The target is an antibiotic biosynthesis monooxygenase from Rhodobacterales.

Target sequence: MGKVLLTGTMRCDADEVDAVLSLMAKHERLSQAESGCLSFELWQDELDPCSFHVNEVFRSERDFEAHQERTHSSDWGRVTRHMPRDFTKSTA

Starting antibody Fv, with VH and VL each numbered sequentially: VH: QVQLQQSGPRLVRPSQTLSLTCAISGDSSTASKKWFSWIRQSPSRGLEWLGRTLYESSEENKYAVSVESRITVNPDTSRNQFTLQLNSVTPEDTALYYCAREYQSPTPEIVFAYWGQGTLVTVSS VL: QSALTQPASVSGSPGQSITISCTGTSSDIRFDNGVHWYQQHPDKAPKVLLYENTKRPSGVSSRFSGSKSGNTASLTISGLQAEDQADYHCQSDLYGGGAVFGGGTKLTVL

Structure prediction before any mutation:
């Protein structure tokens, strides 16, 4: 089984932007530190402050699932899980 | 906030090389690809895209067909800038020249989100 | 000649709505990637007004709206104000890489 790629956009309400920004650096650092994470990028859209983009690459499906479990129990997960997401998962 | 500051001579003689510099500041983006372009504007042709480079490498540069035999765009990461060289200029190259940094999108479309202040270059004997 | 066609000028009175068209008929244009619009006041650099046909950057008034149908994109300015007097440029991608602009439209507010 090949690498797992996740790309897409998460949106928050205007009054949630500061909360998301306050957690981004830690979430990115912790994600990049995961043994199965080959690439992790997370950034705020330059023209729409409520939009946040991700590009993620994991070595395997198991590594992606480990990332999802850590994320679910993290501060990032707790604060952002209600936010709409338009993500595409694929394998390479 | 991304700011682009242009510099370079404003008068160039025909057959010489036009050289302009665009200095980049305030760009906190960590995205893996950052694209920069040169665009010029004249009364007769309006806005005309000339070429683009990545900040870190010129290996994927693209140039407009109209100038591709004469143009070079080079990034210079040591000075946090990029340059335009246009060889063998004629009076038809007289224009207001802009540098621009492209919008960072998850899709490959080109949008010029940040612009320099513009440099009017006159090509005349 | 520009591969994106815009009217050279448009005029309107304060409070009216106006529409500026941008038509791309050349096979070299990736018109389906989207059309972007720039506003340019005298002696100023262009600034992005709309992107991806309809999206407004933060700080751009909802009086500016966009649409696209077939090979024609449109910029509509409602509730026209004196400060809207400017040049307006559409832009799209080229197949093979790069960008192309329309010829520009001068909007006069009378």
């Amino acid at each position: 089984m090949g690498k797992v790629l996740l790309t897409g956009t998460m949106r928050c309400d205007a009054d949630e932007v500061d909360a998301v920004l306050s957690l981004m650096a830690k979430h990115e650092r912790l994600s990049q530190a995961e043994s199965g994470c080959l690439s992790f990028e997370l950034w705020q859209d330059e023209l729409d402050p409520c939009s946040f983009h991700v590009n993620e690459v994991f070595r395997s499906e198991r590594d992606f699932e480990a990332h999802q479990e850590r994320t679910h129990s993290s501060d990032w997960g707790r604060v952002t899980r209600h936010m709409p997401r338009d993500f595409t998962k694929s394998t390479a | 906030q991304v700011q682009l500051q242009q510099s370079g001579p404003r008068l160039v003689r025909p057959s010489q090389t036009l050289s302009l510099t665009c200095a980049i500041s305030g760009d906190s983006s960590t995205a893996s690809k950052k694209w920069f372009s040169w665009i010029r504007q004249s009364p007769s042709r309006g806005l005309e895209w000339l070429g683009r480079t990545l900040y870190e490498s010129s290996e994927e540069n693209k140039y407009a067909v109209s100038v591709e035999s004469r143009i070079t765009v080079n990034p210079d990461t040591s000075r946090n800038q990029f340059t335009l060289q246009l060889n063998s200029v004629t009076p038809e190259d007289t224009a207001l020249y802009y540098c621009a940094r492209e919008y960072q999108s998850p899709t490959p479309e080109i949008v010029f989100a940040y612009w320099g202040q513009g440099t009017l270059v006159t090509v005349s004997s | 000649q520009s591969a994106l066609t815009q009217p050279a000028s448009v005029s309107g009175s304060p409070g009216q709505s106006i529409t500026i068209s941008c038509t791309g008929t050349s096979s070299d244009i990736r018109f389906d990637n989207g059309v972007h619009w720039y506003q340019q006041h005298p002696d100023k650099a262009p600034k992005v007004l709309l992107y991806e046909n309809t999206k407004r950057p933060s700080g751009v008034s909802s009086r500016f709206s966009g649409s696209k149908s077939g090979n024609t994109a449109s910029l509509t300015i409602s509730g026209l104000q004196a400060e809207d007097q400017a040049d307006y440029h559409c832009q799209s991608d080229l197949y093979g890489g790069g960008a192309v602009f329309g010829g520009g439209t001068k909007l006069t507010v009378l």

All structures and changes in binding described here are computed predictions, not measurements.

The first variant combines VH Y103H with VL P57W. In the starting design, VH Y103 in CDR-H3 hydrogen-bonds to target D45 and lies against both D45 and L47, while VL P57 in CDR-L2 rests on the same leucine. With the pair applied, binding to the target is predicted to be greatly reduced. The variant has no reliable pose, so its contacts cannot be read. Histidine may be too short to reach the aspartate, or tryptophan too bulky for the proline's place, but neither effect is isolated. The starting design remains the running best.

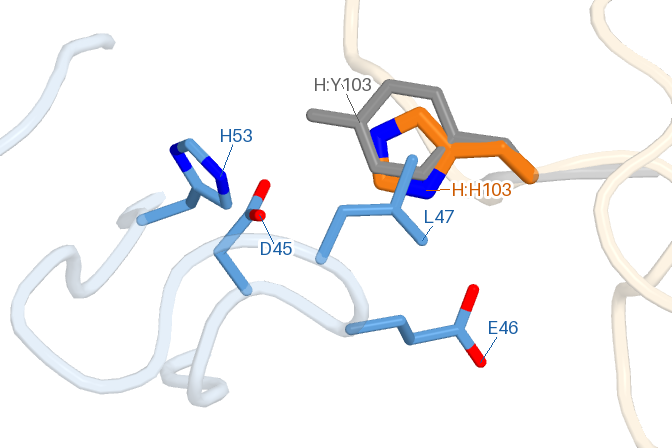
VH Y103H is laid onto the earlier design's pose near target D45, E46, L47 and H53, with the old side chain gray, the new one orange and the target's residues blue. Only one of the repeated predictions is pictured each time, with dashes for its possible hydrogen bonds; some don't hold up in repeat predictions, and the text doesn't count them.

The next variant pairs VH E102S with VL P57H. VH E102, in CDR-H3, only grazes target E46, and the proline lies against target L47. The resulting antibody is predicted to be a far looser binder than the running best. Again no dependable pose emerges, and both substitutions are dropped. Replacement of VL P57 is common to the two variants, which casts suspicion on it, although the accompanying VH substitution could be responsible in either case.

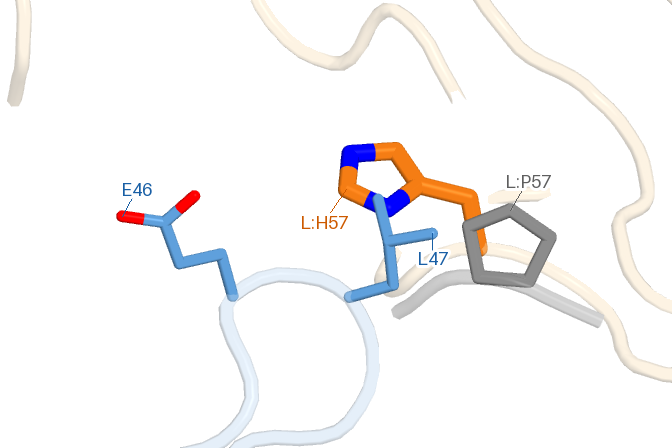
VL P57H is shown with target E46 and L47.

VH A31S and VH Y114F are made together. The alanine, in CDR-H1, brushes target E41, and the tyrosine, in CDR-H3, lies against target E46. In summary, the prediction for this pair is an improvement, and it becomes the running best. VH S31 still makes only light contact with the target's E41, and VH F114 keeps the contact with its E46, so the tyrosine hydroxyl appears dispensable. Elsewhere, VH Q104 gains a backbone hydrogen bond to target W43, while VH S32 loses one to target E41. A small resettling of the loops may underlie the gain, which cannot be assigned to either substitution alone.

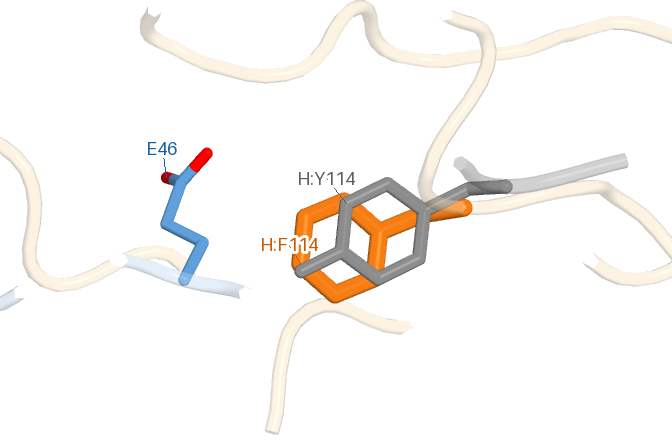
VH Y114F is shown beside target E46.

VL F31D replaces a CDR-L1 phenylalanine that has no persistent contact with the target. With this substitution applied, binding is predicted to be enhanced, and it is carried forward. The aspartate makes no lasting contact either, although VH Y103 now also lies against target E46. Any benefit is probably indirect, and the contacts do not show how it arises.

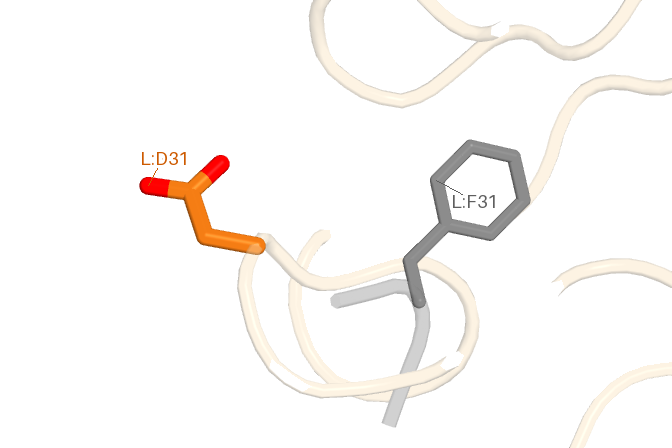
VL F31D is shown with the old binder laid onto the new pose and no target residue close enough to draw.

VH P106N alters a CDR-H3 proline that sits against W43 and H53, two aromatic residues on the target's strands. The resulting antibody is predicted to be about as tight a binder as the running best, which stays unchanged. The asparagine hydrogen-bonds to the backbone of target V54 and to target N55, while VH Y103 loses its contact with target E46. The new polar bonds seem to repay roughly what the lost packing costs.

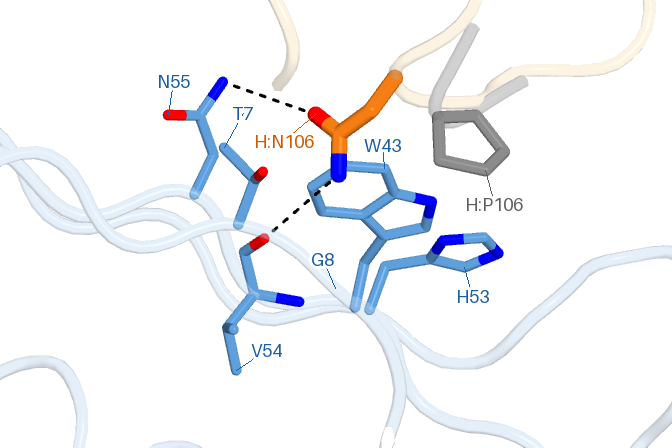
VH P106N is shown among target T7, G8, W43, H53, V54 and N55.

VH Y103L puts an aliphatic side chain in place of the tyrosine, which at this stage hydrogen-bonds to target D45 and lies along D45, E46 and L47. In summary, the prediction is a large setback. The leucine retains only the contact with target L47. Hydrophobic contact alone therefore seems insufficient here, probably because leucine has no polar group to offer the aspartate.

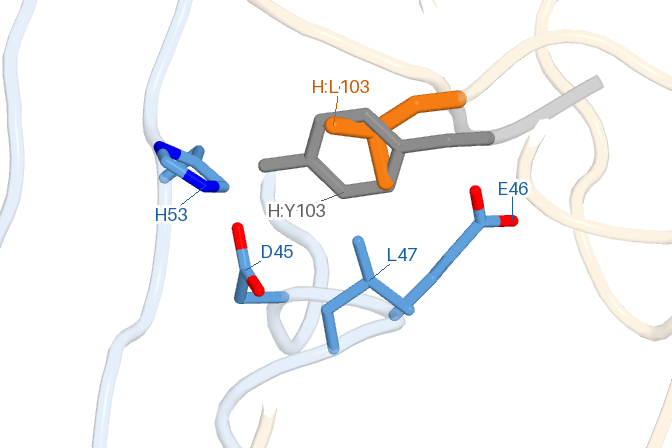
VH Y103L is shown with target D45, E46, L47 and H53.

VH Y55L changes a CDR-H2 tyrosine that has no regular contact with the target. With it applied, binding is expected to be reduced. The leucine also stays clear of the target, but VH S32 gains hydrogen bonds to target E41, including through the backbone, and VH P106 loses its packing against target W43. The tyrosine may help to position the neighbouring loops, though the contacts give no direct explanation.

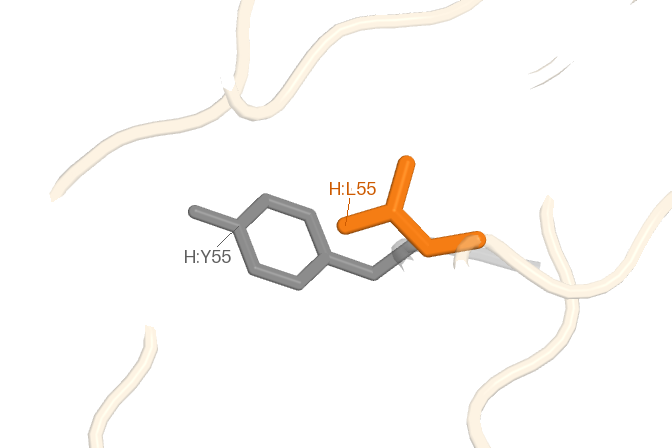
VH Y55L is shown with no target residue near enough to draw.

VH P106A trades the proline ring, which rests on target W43 and H53, for a methyl group. The result is modelled as a looser binder than the running best. Alanine only just reaches the tryptophan and no longer lies against the histidine. Unlike asparagine, it has no side-chain hydrogen bonds to offer in return, which is the likely reason the two substitutions fare differently.

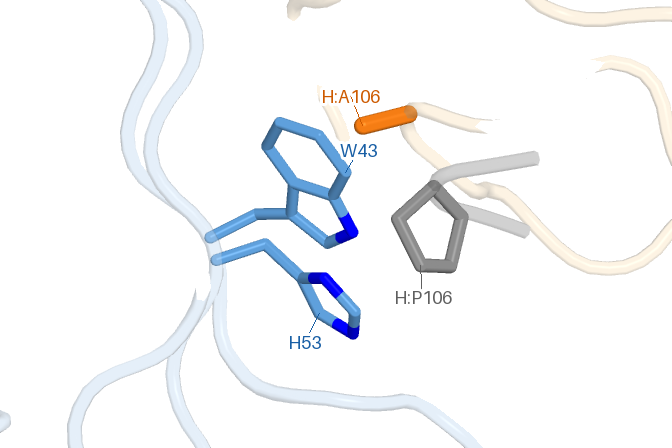
VH P106A is shown beside target W43 and H53.

VH Y103F removes only the hydroxyl from the tyrosine that bonds to target D45 and lies along the loop from D45 to L47. The computed verdict is a large setback. The variant cannot be placed on the target with confidence, so no new contacts can be described. Since the ring is preserved, the result points to the hydroxyl and its bond to the aspartate, in agreement with the leucine variant. The same tyrosine-to-phenylalanine exchange is tolerated at VH 114, where the tyrosine makes no hydrogen bond to the target.

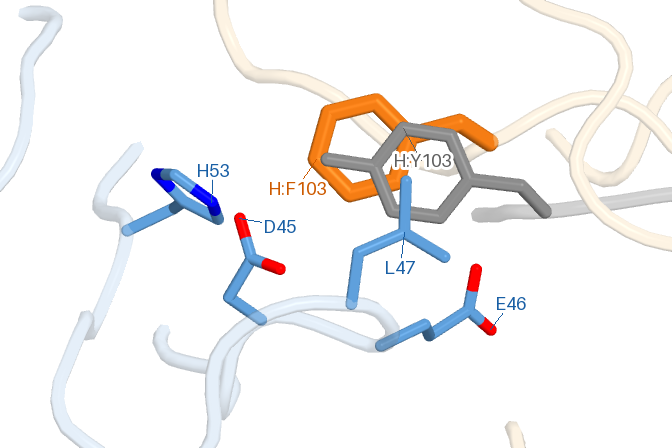
VH Y103F is shown with target D45, E46, L47 and H53.

VH R101H replaces the CDR-H3 arginine that forms a salt bridge with target E46. With histidine in place, predicted binding is reduced. VH H101 still hydrogen-bonds to the glutamate. In addition, VH T30 gains a hydrogen bond to target E28, and VH D27 no longer sits close to the like charge of target E46. These apparent advantages do not make up the difference, presumably because a shorter, mostly neutral histidine is a poorer partner for a carboxylate than arginine is.

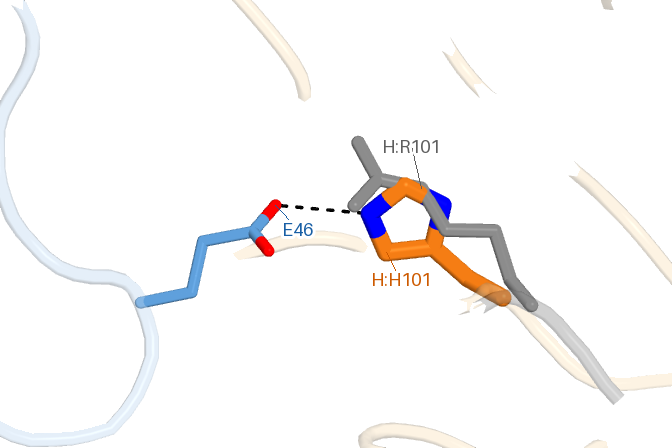
VH R101H is shown beside target E46.

VH P106V puts a branched hydrophobic residue where the proline meets target W43 and H53. This antibody is predicted to bind more loosely than the running best. Valine lies against target T7 and W43 but gives up H53, and VH Y103 loses its contact with target E46. Taken with the alanine result, this suggests that being nonpolar is not enough. The shape of proline, or its restraint of the loop backbone, probably suits this surface better.

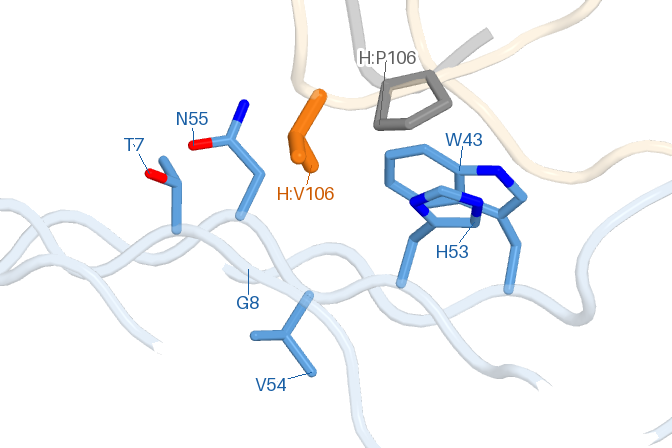
VH P106V is shown among target T7, G8, W43, H53, V54 and N55.

VH Y103R brings a positive charge to the position where tyrosine hydrogen-bonds to target D45 and touches D45, E46 and L47. In summary, the prediction is an improvement, and this variant becomes the running best. Arginine forms a salt bridge with target D45 and still lies against L47. It seems to do both of the tyrosine's main jobs: its long side chain covers the leucine, and its guanidinium group turns a neutral hydrogen bond into a charged pairing. Neither leucine nor phenylalanine can supply such a partner for the aspartate.

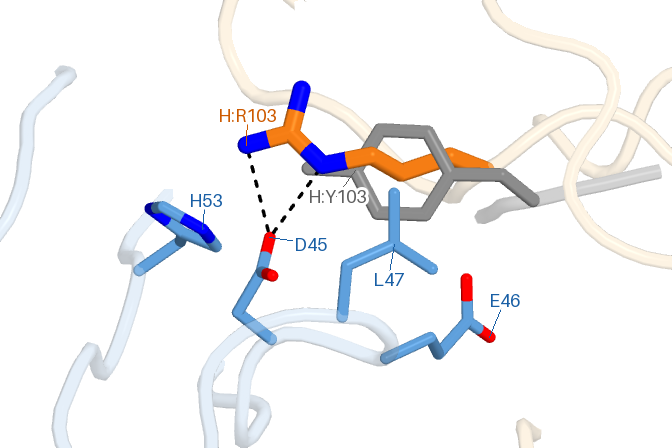
VH Y103R is shown with target D45, E46, L47 and H53.

VH R101L exchanges the arginine paired with target E46 for a nonpolar residue. With it applied, binding is predicted to be greatly reduced. Leucine scarcely reaches the glutamate, and a hydrogen bond that VH S31 makes to target E41 in the running best also disappears. Although the two substitutions at VH 101 are made on different backgrounds, they suggest an order of preference: a salt bridge first, a hydrogen bond second, and no polar partner last.

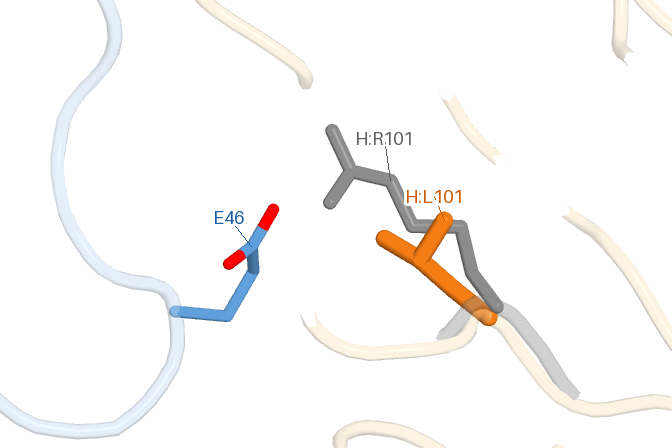
VH R101L is shown beside target E46, with the old binder laid onto the new pose.

VH S31R lengthens and charges the CDR-H1 residue that now hydrogen-bonds to target E41. The resulting antibody is computed to bind about as tightly as the running best, so serine is kept. The arginine forms a salt bridge with target E41 and lies against W43. VH S32 also gains a hydrogen bond to that glutamate, and VH Q104 gains contact with target E46. The added contacts do not account for the level result. Possibly the cost of desolvating and ordering a long side chain cancels their value.

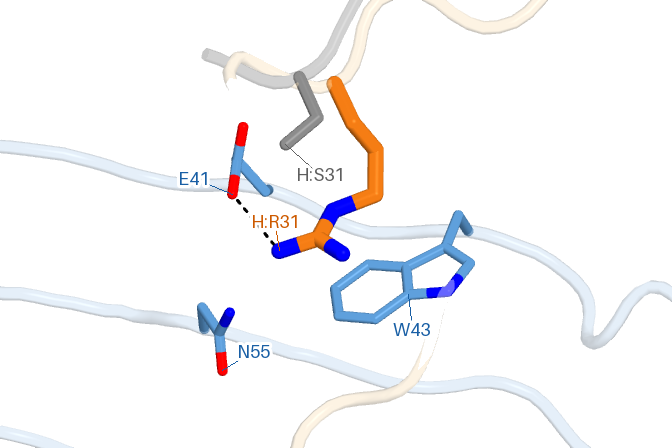
VH S31R is shown with target E41, W43 and N55.

VL P57F changes, this time on its own, the CDR-L2 proline that rests on target L47. The predicted outcome is a setback. Phenylalanine also lies against the leucine, so a lost contact is not the explanation. The compact proline may fit more closely, or may hold the adjacent VL S58 in a better position for its backbone-to-backbone hydrogen bond with target L47. The earlier tryptophan and histidine variants are consistent with this reading, though each carries a second substitution.

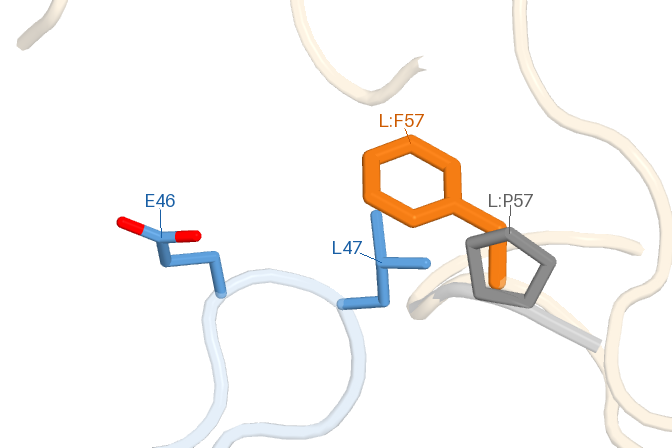
VL P57F is shown with target E46 and L47.

VL Y51V shortens a framework residue whose side chain lies against target L47. With valine in place, binding is expected to be reduced. The smaller side chain makes only glancing contact with the leucine. The tyrosine ring probably forms one wall of the hydrophobic seat for that residue, a role that a framework position can fill as well as a CDR.

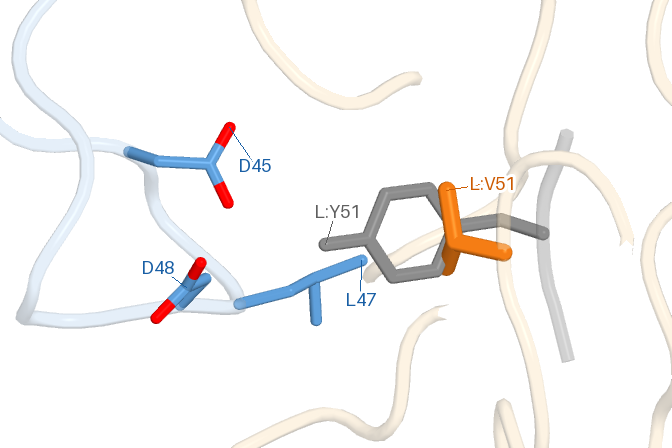
VL Y51V is shown with target D45, L47 and D48.

The best design overall carries VH A31S, VH Y103R, VH Y114F and VL F31D. It is predicted to bind far better than the starting design, and its interface is modelled with confidence.

Final sequence: VH: QVQLQQSGPRLVRPSQTLSLTCAISGDSSTSSKKWFSWIRQSPSRGLEWLGRTLYESSEENKYAVSVESRITVNPDTSRNQFTLQLNSVTPEDTALYYCARERQSPTPEIVFAFWGQGTLVTVSS VL: QSALTQPASVSGSPGQSITISCTGTSSDIRDDNGVHWYQQHPDKAPKVLLYENTKRPSGVSSRFSGSKSGNTASLTISGLQAEDQADYHCQSDLYGGGAVFGGGTKLTVL

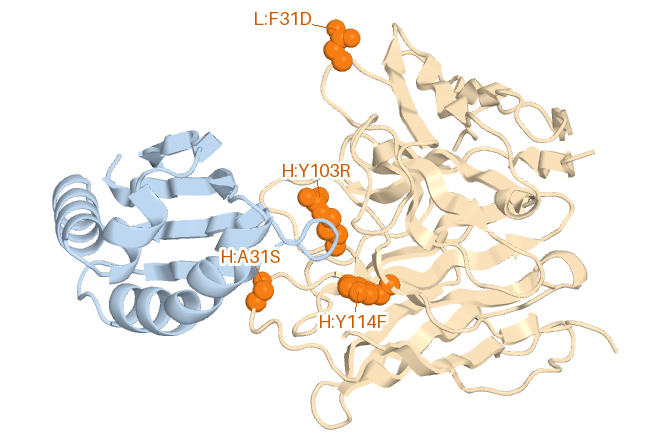
The whole final complex is shown with the target pale blue, the binder pale orange and the side chains that differ from the start as orange spheres.

The predictions favor a binder that meets the target's loop from D45 to P49 with positive charge for D45 and E46 and a hydrophobic seat for L47. Arginine is preferred at VH 101, opposite target E46, and at VH 103, opposite target D45, where tyrosine is the next best residue tried. Nonpolar replacements at these two positions bring the largest predicted losses of any single substitution. Target L47 is surrounded by VH R103 and by VL V48, Y51 and P57, while VL S58 bonds to its backbone and lies against target P49. Here the predictions favor keeping the large ring at VL 51 and the proline at VL 57, and avoiding a small residue at the first or an aromatic one at the second. At VH 114, phenylalanine appears sufficient to cover target E46.

On the target's strands, VH Q104 and P106 lie against W43, with the glutamine also making backbone hydrogen bonds to target W43 and E46 and the proline reaching target H53. VH 106 does best with proline or with a hydrogen-bonding asparagine, and less well with alanine or valine. Near target E41, serines at VH 31 and 32 suffice, and arginine at VH 31 brings no clear predicted gain. Away from the direct contacts, the predictions favor tyrosine over leucine at VH 55 and aspartate over phenylalanine at VL 31, for reasons that the modelled interface leaves open.